The target is a type II toxin-antitoxin system RelE/ParE family toxin from Cytophagales.

Target sequence: MNYSVKWLPEAEITYAMVIGYLEENWTAKEINSFLNRTDEVISFISRNPKQYLYSKKKEVYRAVVTKQISLYYRIKLKEIELLVFWDSRQNPAKLKV

Starting minibinder sequence: HREIAQKEFEKKLRAFMKIIRKAQRELLSDEKMEEEMEKEVEEFVKKLEKMGIPEELIDEFAYVLYAIIMMFSIYRQFELDELENQ

Backbone model:
């Protein structure tokens, strides 16, 4: 049985920011590929959420979506809470919301 | 309203970078660093509320600031874990 998936507000907004950045720099085909990859990764998480890197101290998992973008999530009972999408190349000082 | 909120947000990003550099230099705990960064978010929200900026727009920026706090705290821990596994 798959875990249910819940998007926390931080995950929703950071996902939107990643997509906005891609729209400035990537083709529509590349953006669509990223969207499909993201859906695929979330599906993998829902079926086997403990297979990815885990920080016991933070109680958070990290799944790589692309080489540059990771998805952080946690498990609560039978629910997976998506916490944040993050591009490792992002300069926080230059973020536009 | 968005341009004003973005300008204040950028000020808070710079404040975050100062807190992170301080935490690295002084070896502050993650909890202490997070407390200082959370205070900056609270100040940001209150300031924008006083300026009459709509709550929904304030929340958009505040959630990004909270996501950044999560990332610096979480990312540091994952880096430390990877180094121990070398």
């Amino acid at each position: 049985m798959n875990y249910s998936v819940k998007w926390l507000p931080e995950a929703e907004i950071t996902y939107a920011m990643v997509i906005g950045y891609l729209e400035e720099n990537w083709t529509a085909k590349e953006i669509n590929s990223f969207l499909n990859r993201t859906d695929e990764v979330i599906s993998f998480i829902s079926r086997n959420p403990k297979q990815y890197l885990y920080s016991k101290k933070k109680e958070v998992y990290r799944a790589v979506v692309t080489k540059q973008i990771s998805l952080y999530y946690r498990i609560k009972l039978k629910e997976i809470e998506l916490l944040v999408f993050w591009d490792s190349r992002q300069n926080p000082a230059k973020l536009k919301v | 309203h968005r341009e004003i909120a973005q300008k204040e947000f950028e000020k808070k990003l710079r404040a975050f970078m100062k807190i992170i550099r301080k935490a690295q230099r002084e070896l502050l705990s993650d909890e202490k660093m997070e407390e200082e960064m959370e205070k900056e978010v609270e100040e940001f929200v209150k300031k924008l509320e006083k300026m009459g900026i709509p709550e929904e727009l304030i929340d958009e920026f505040a959630y990004v600031l909270y996501a950044i706090i999560m990332m610096f705290s979480i990312y540091r821990q994952f880096e430390l874990d990877e180094l121990e596994n070398q």

All structures and outcomes here come from computational prediction and scoring of the binding interface, not from measurement.

The first candidate makes the edits S73Y and F78I in the binder's third helix, and is predicted to bind worse than the starting design. Originally, S73 hydrogen-bonds to target K58, while F78 lies across a broad strand surface that includes target Y54, V60, R62 and Y72. The variant cannot be placed reliably on the target. Isoleucine may cover too little of that surface, or tyrosine may crowd K58. The starting design remains the current lead.

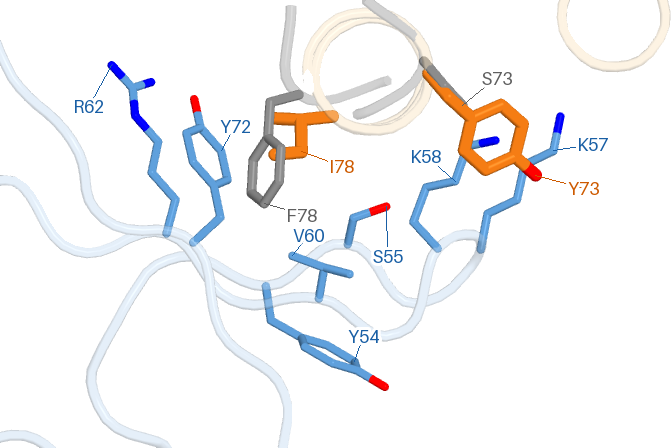
F78I and S73Y, overlaid on the earlier pose near target K58, V60 and Y72, with old side chains gray, new ones orange and target residues blue. Throughout, dashed lines are the polar contacts of just the one model drawn; the description keeps to bonds found in a majority of the models.

Pairing Q6E in the first helix with M71Q in the third has a negative predicted effect. In the current lead, Q6 hydrogen-bonds to the backbone of target L95 and V97, and M71 rests against target Y72 and W86. No dependable complex emerges, and either edit could be responsible: glutamate lacks glutamine's hydrogen-bond donor, and Q71 would bring a polar amide to an aromatic patch.

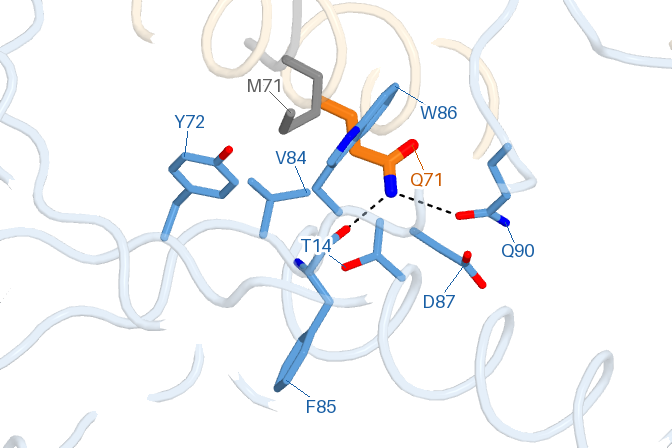
M71Q beside target T14, Y72, V84 and W86.

With R14K in the first helix and Y75H in the third, the design is predicted to bind better. R14 has no consistent partner, and K14 only grazes target A93. Y75 merely brushes target Y72, whereas H75 hydrogen-bonds to it and lies against target W86. Nearby, binder E10 gains a salt bridge to target K96, while several nonpolar contacts rearrange. The smaller ring plausibly fits better between the target's aromatics, though neither edit is tested alone. Both enter the current lead.

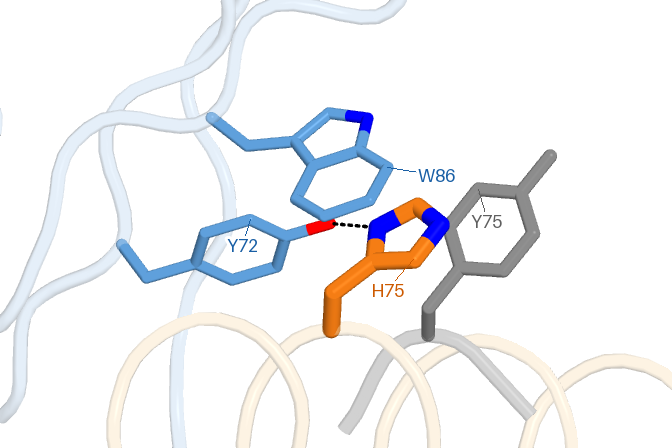
Y75H with target Y72 and W86.

Y63E and V64R, neighbours in the third helix, are together predicted to be severely damaging. Y63 normally covers target P9 and I13, and V64 meets target V97. The variant's binding position is unresolved, but these partners are all nonpolar and would probably offer charged side chains little compensation for leaving water.

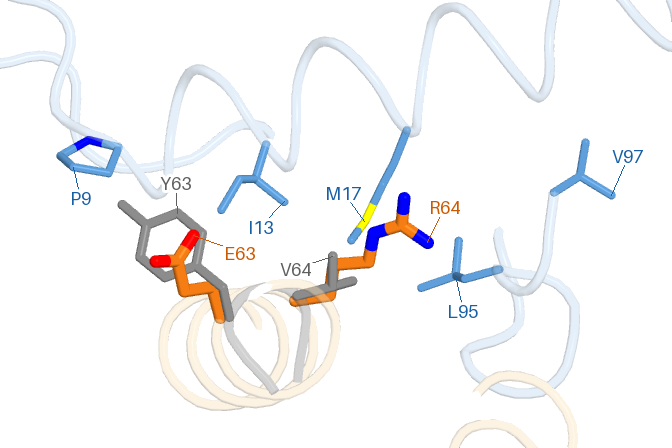
V64R and Y63E near target P9, I13 and V97.

A candidate combining F61W and H75L in the third helix is far inferior by the score. Before the edits, F61 contacts target V97, and H75 engages target Y72 and W86. Leucine cannot make histidine's hydrogen bond to Y72, and tryptophan may be too bulky beside V97. Without a trustworthy model of the complex, both explanations remain inferences.

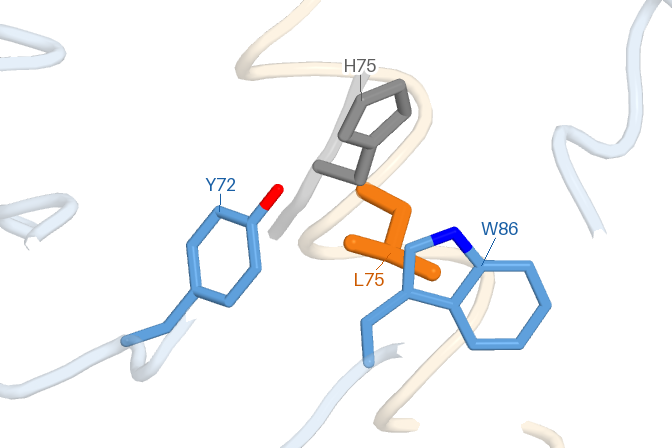
H75L next to target Y72 and W86.

On its own, the third-helix edit F72V has a negative predicted effect. The phenylalanine reaches target W86 and P92, while valine keeps no regular contact with the target. Binder I68 picks up target L95, apparently without making up the loss. This position seems to need a side chain long enough to reach the tryptophan and proline rings, and F72 stays.

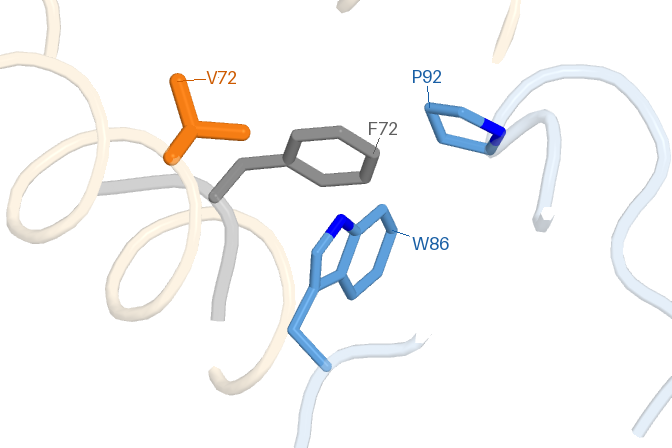
F72V with target W86 and P92.

The candidate carrying I20Y, in the first helix, is predicted to bind far better. Isoleucine here makes no lasting contact, but tyrosine extends to target W86. Since this is the only edit, the gain belongs to it, most likely because the longer aromatic side chain covers more of a tryptophan already met by the third helix. Y20 joins the current lead.

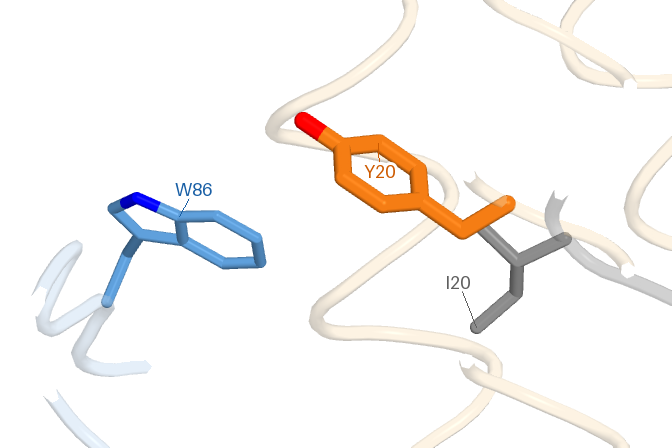
I20Y and target W86.

Making F72Y and F78S together in the third helix is predicted to be strongly damaging. The new tyrosine preserves the contact with target W86. Serine, however, holds only target Y72, giving up phenylalanine's contacts with L53 to S55 and V60 to R62. Binder D81 and E82 take up part of that surface, while binder D30 loses its salt bridge to target K58. Removal of the F78 ring is the likelier cause, although a cost from F72Y cannot be excluded.

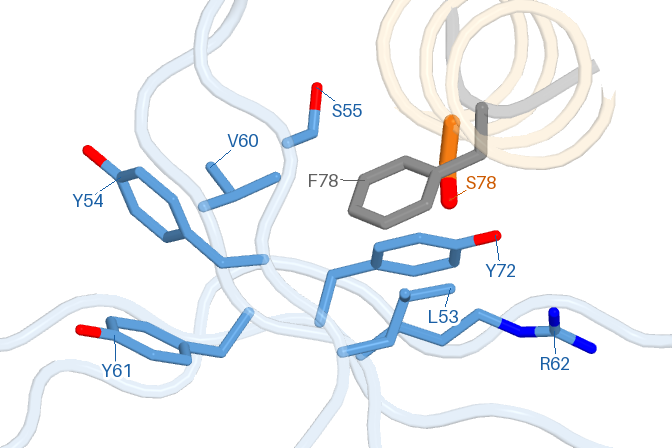
F78S among target L53 to S55, V60 to R62 and Y72.

For Q6F in the first helix with M70W in the third, the predicted effect is sharply negative. Phenylalanine cannot reproduce the hydrogen bonds from Q6 to the target backbone at L95 and V97. M70 fits against target E10, L83 and V84, where a rigid indole may be harder to accommodate than a flexible chain. The modelled placement is too uncertain to separate these possibilities.

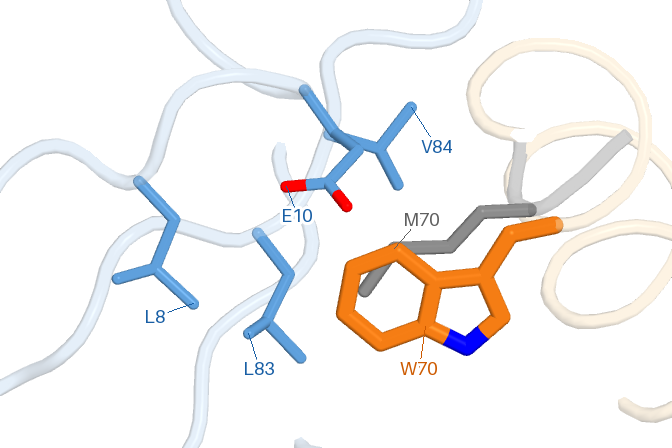
M70W near target L8, E10, L83 and V84.

At the same positions, Q6W and M70N give a design that is predicted to bind much worse than the current lead. Again there is no credible bound arrangement. Tryptophan is unlikely to match glutamine's hydrogen-bond geometry at the target's C-terminus, and asparagine is short and polar for a site beside target L83 and V84. Because Q6 changes too, the result says little about position 70 alone.

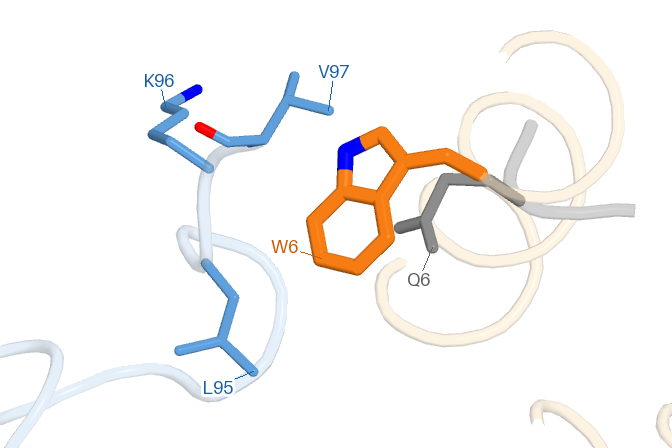
Q6W alongside target L95, K96 and V97.

E10D and L13S, both in the first helix, are predicted to be tolerated, with essentially no change. In the current lead's model, binder E10 now only skims target A93 and L95, and aspartate does likewise. Serine retains leucine's contacts with target P92 and A93, suggesting that this loop lies close enough for a small side chain to serve. Neither edit is kept.

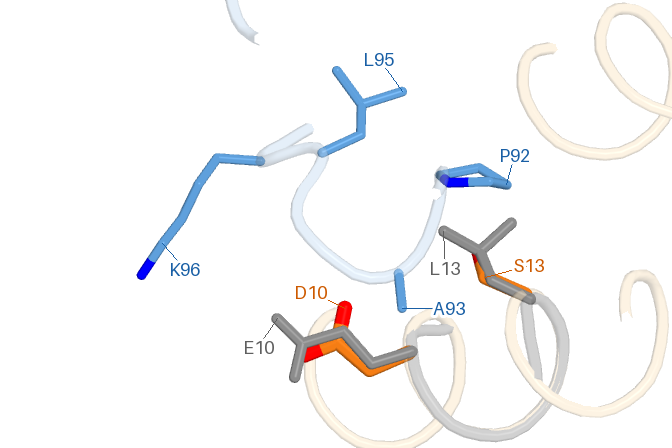
L13S and E10D facing target P92, A93, L95 and K96.

The third-helix pair F61S and Y63W is markedly inferior by the score. It replaces the ring that meets target V97 with a small polar group and enlarges the one lying over target P9 and I13. Lost hydrophobic cover at one site or crowding at the other could explain this, but the prediction does not settle on a binding mode.

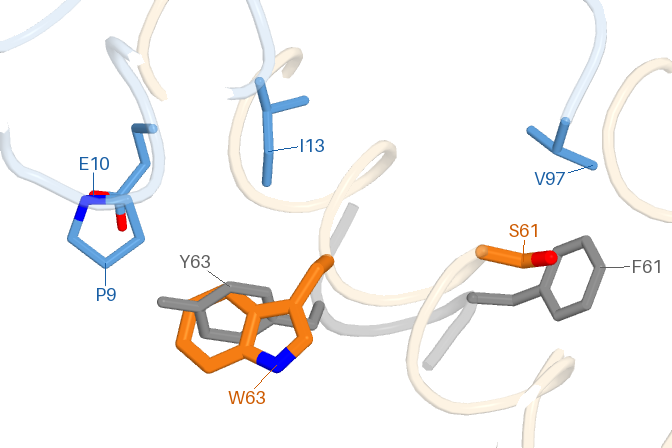
Y63W and F61S with target P9, E10, I13 and V97.

A candidate with M70W and M71L, midway along the third helix, is predicted to bind far worse. M70 contacts target E10, L83 and V84, while M71 now reaches target T14, V84 and W86. The new contacts cannot be read reliably. Unbranched, flexible methionines may follow this surface in a way that a large ring or a branched chain cannot.

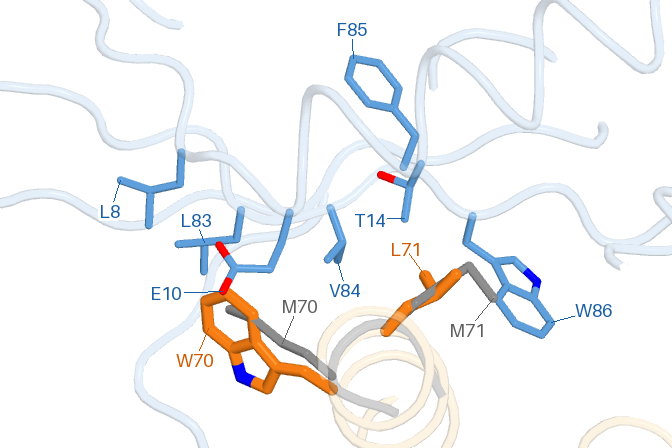
M71L and M70W beside target E10, T14, L83, V84 and W86.

Combining V64L and M71F in the same helix has a large negative predicted effect. V64 sits against target I13 and V97, and M71 against the patch around target W86. Both replacements remain hydrophobic, yet the variant finds no well-defined position on the target. Shape therefore seems to matter at one or both sites, beyond simply being nonpolar.

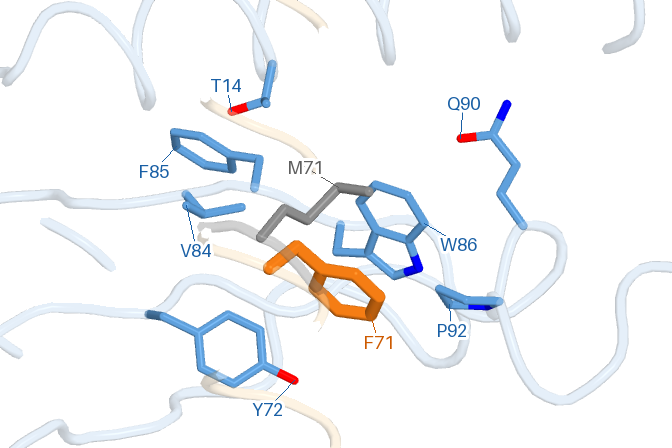
M71F amid target T14, Y72, V84, W86 and Q90.

L13A in the first helix and D30A in the second are jointly predicted to be advantageous. Alanine at 13 still meets target P92 and A93, while alanine at 30 gives up the salt bridge to target K58. New contacts join binder M17 to target N91, binder I68 to target P92, and binder M71 to target M17. The binder may be settling closer to the target loop, but the earlier candidate with a small serine at 13 shows no gain, and neither alanine can be credited separately. Both are carried into the current lead.

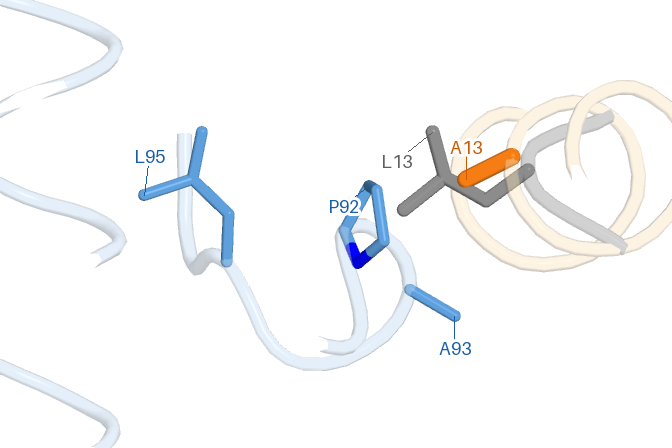
L13A opposite target P92, A93 and L95.

With M70A and Q77A in the third helix, the design is inferior by the score. A70 loses target L83 and only faintly contacts target E10 and V84, and A77 keeps target K58 but loses K57. The hydrogen bond from binder S73 to K58 also disappears. New salt bridges, from binder E31 to target K58 and binder E82 to target R62, apparently do not offset the thinner packing.

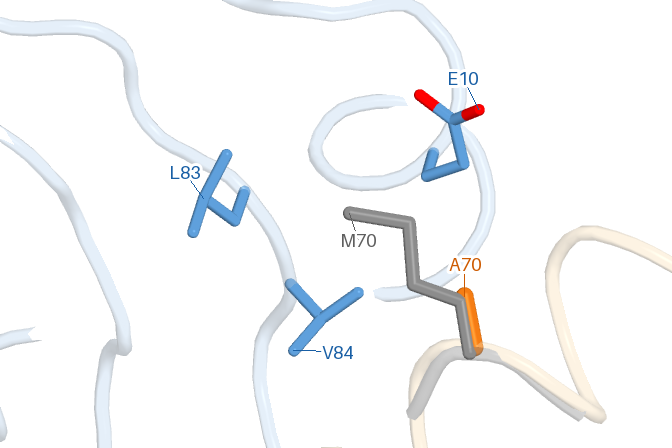
M70A with target E10, L83 and V84.

The predicted effect of S73E, a single edit in the third helix, is about neutral. Serine's hydrogen bond to target K58 gives way to a salt bridge and side-chain contact with the same lysine. The cost of desolvating the charges and ordering a longer side chain may cancel the added attraction. The current lead keeps S73.

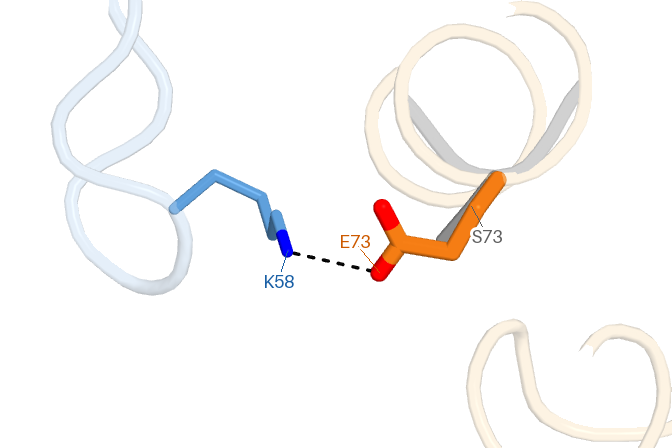
S73E next to target K58.

I74L and D81E, toward the end of the third helix, are predicted to be tolerated without benefit. Leucine keeps target Y72 and L83 and trades V84 for K58 and V60, while glutamate preserves aspartate's hydrogen bond to target S55. Binder E31 gains a salt bridge to target K58, but binder S73, H75 and Q77 each give up some contact. The changes appear to balance, and neither edit is adopted.

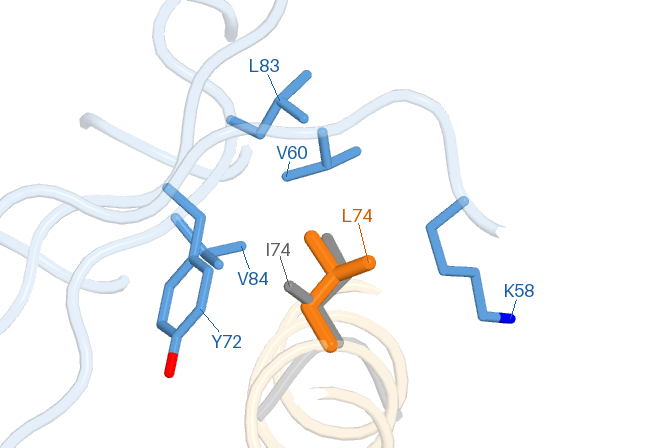
I74L among target K58, V60, Y72, L83 and V84.

The best design overall carries L13A, R14K, I20Y, D30A and Y75H. It is predicted to bind far better than the start, and its interface is modelled with confidence.

Final sequence: HREIAQKEFEKKAKAFMKIYRKAQRELLSAEKMEEEMEKEVEEFVKKLEKMGIPEELIDEFAYVLYAIIMMFSIHRQFELDELENQ

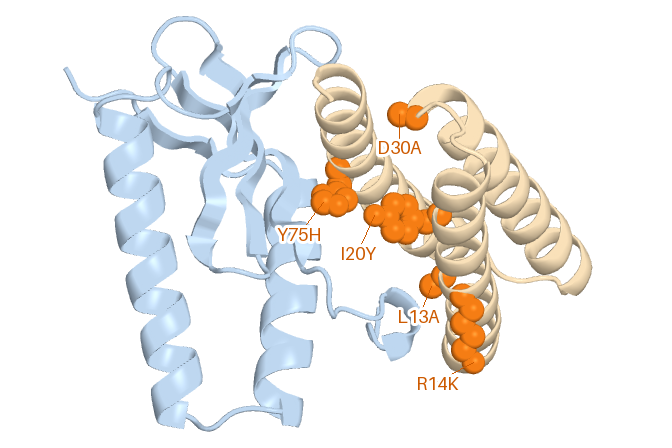
The whole final complex, with the target pale blue, the binder pale orange and side chains that differ from the start as orange spheres.

Against this target, the predictions favor a binder that surrounds target W86 and covers the neighbouring strands. Binder Y20, M71, F72 and H75 gather around the tryptophan, with H75 also hydrogen-bonding to target Y72. The clearest evidence, from single edits, supports aromatic rings at 20 and 72. Paired edits point to a broad ring at 78 for the strand surface and flexible methionines at 70 and 71. They also support glutamine at 6 for the target's C-terminal backbone, and aromatic F61 and Y63 with compact V64 for target P9, I13 and V97.

There is more freedom elsewhere. A small residue suffices at binder position 13, isoleucine or leucine serves at 74, and serine or glutamate at 73, while extra salt bridges to target K58 bring no evident gain. The predictions disfavor shrinking the rings at 72 and 78, placing charges against the nonpolar surface at 63 and 64, giving up the amide at 6, and adding bulk where the third helix already fits closely.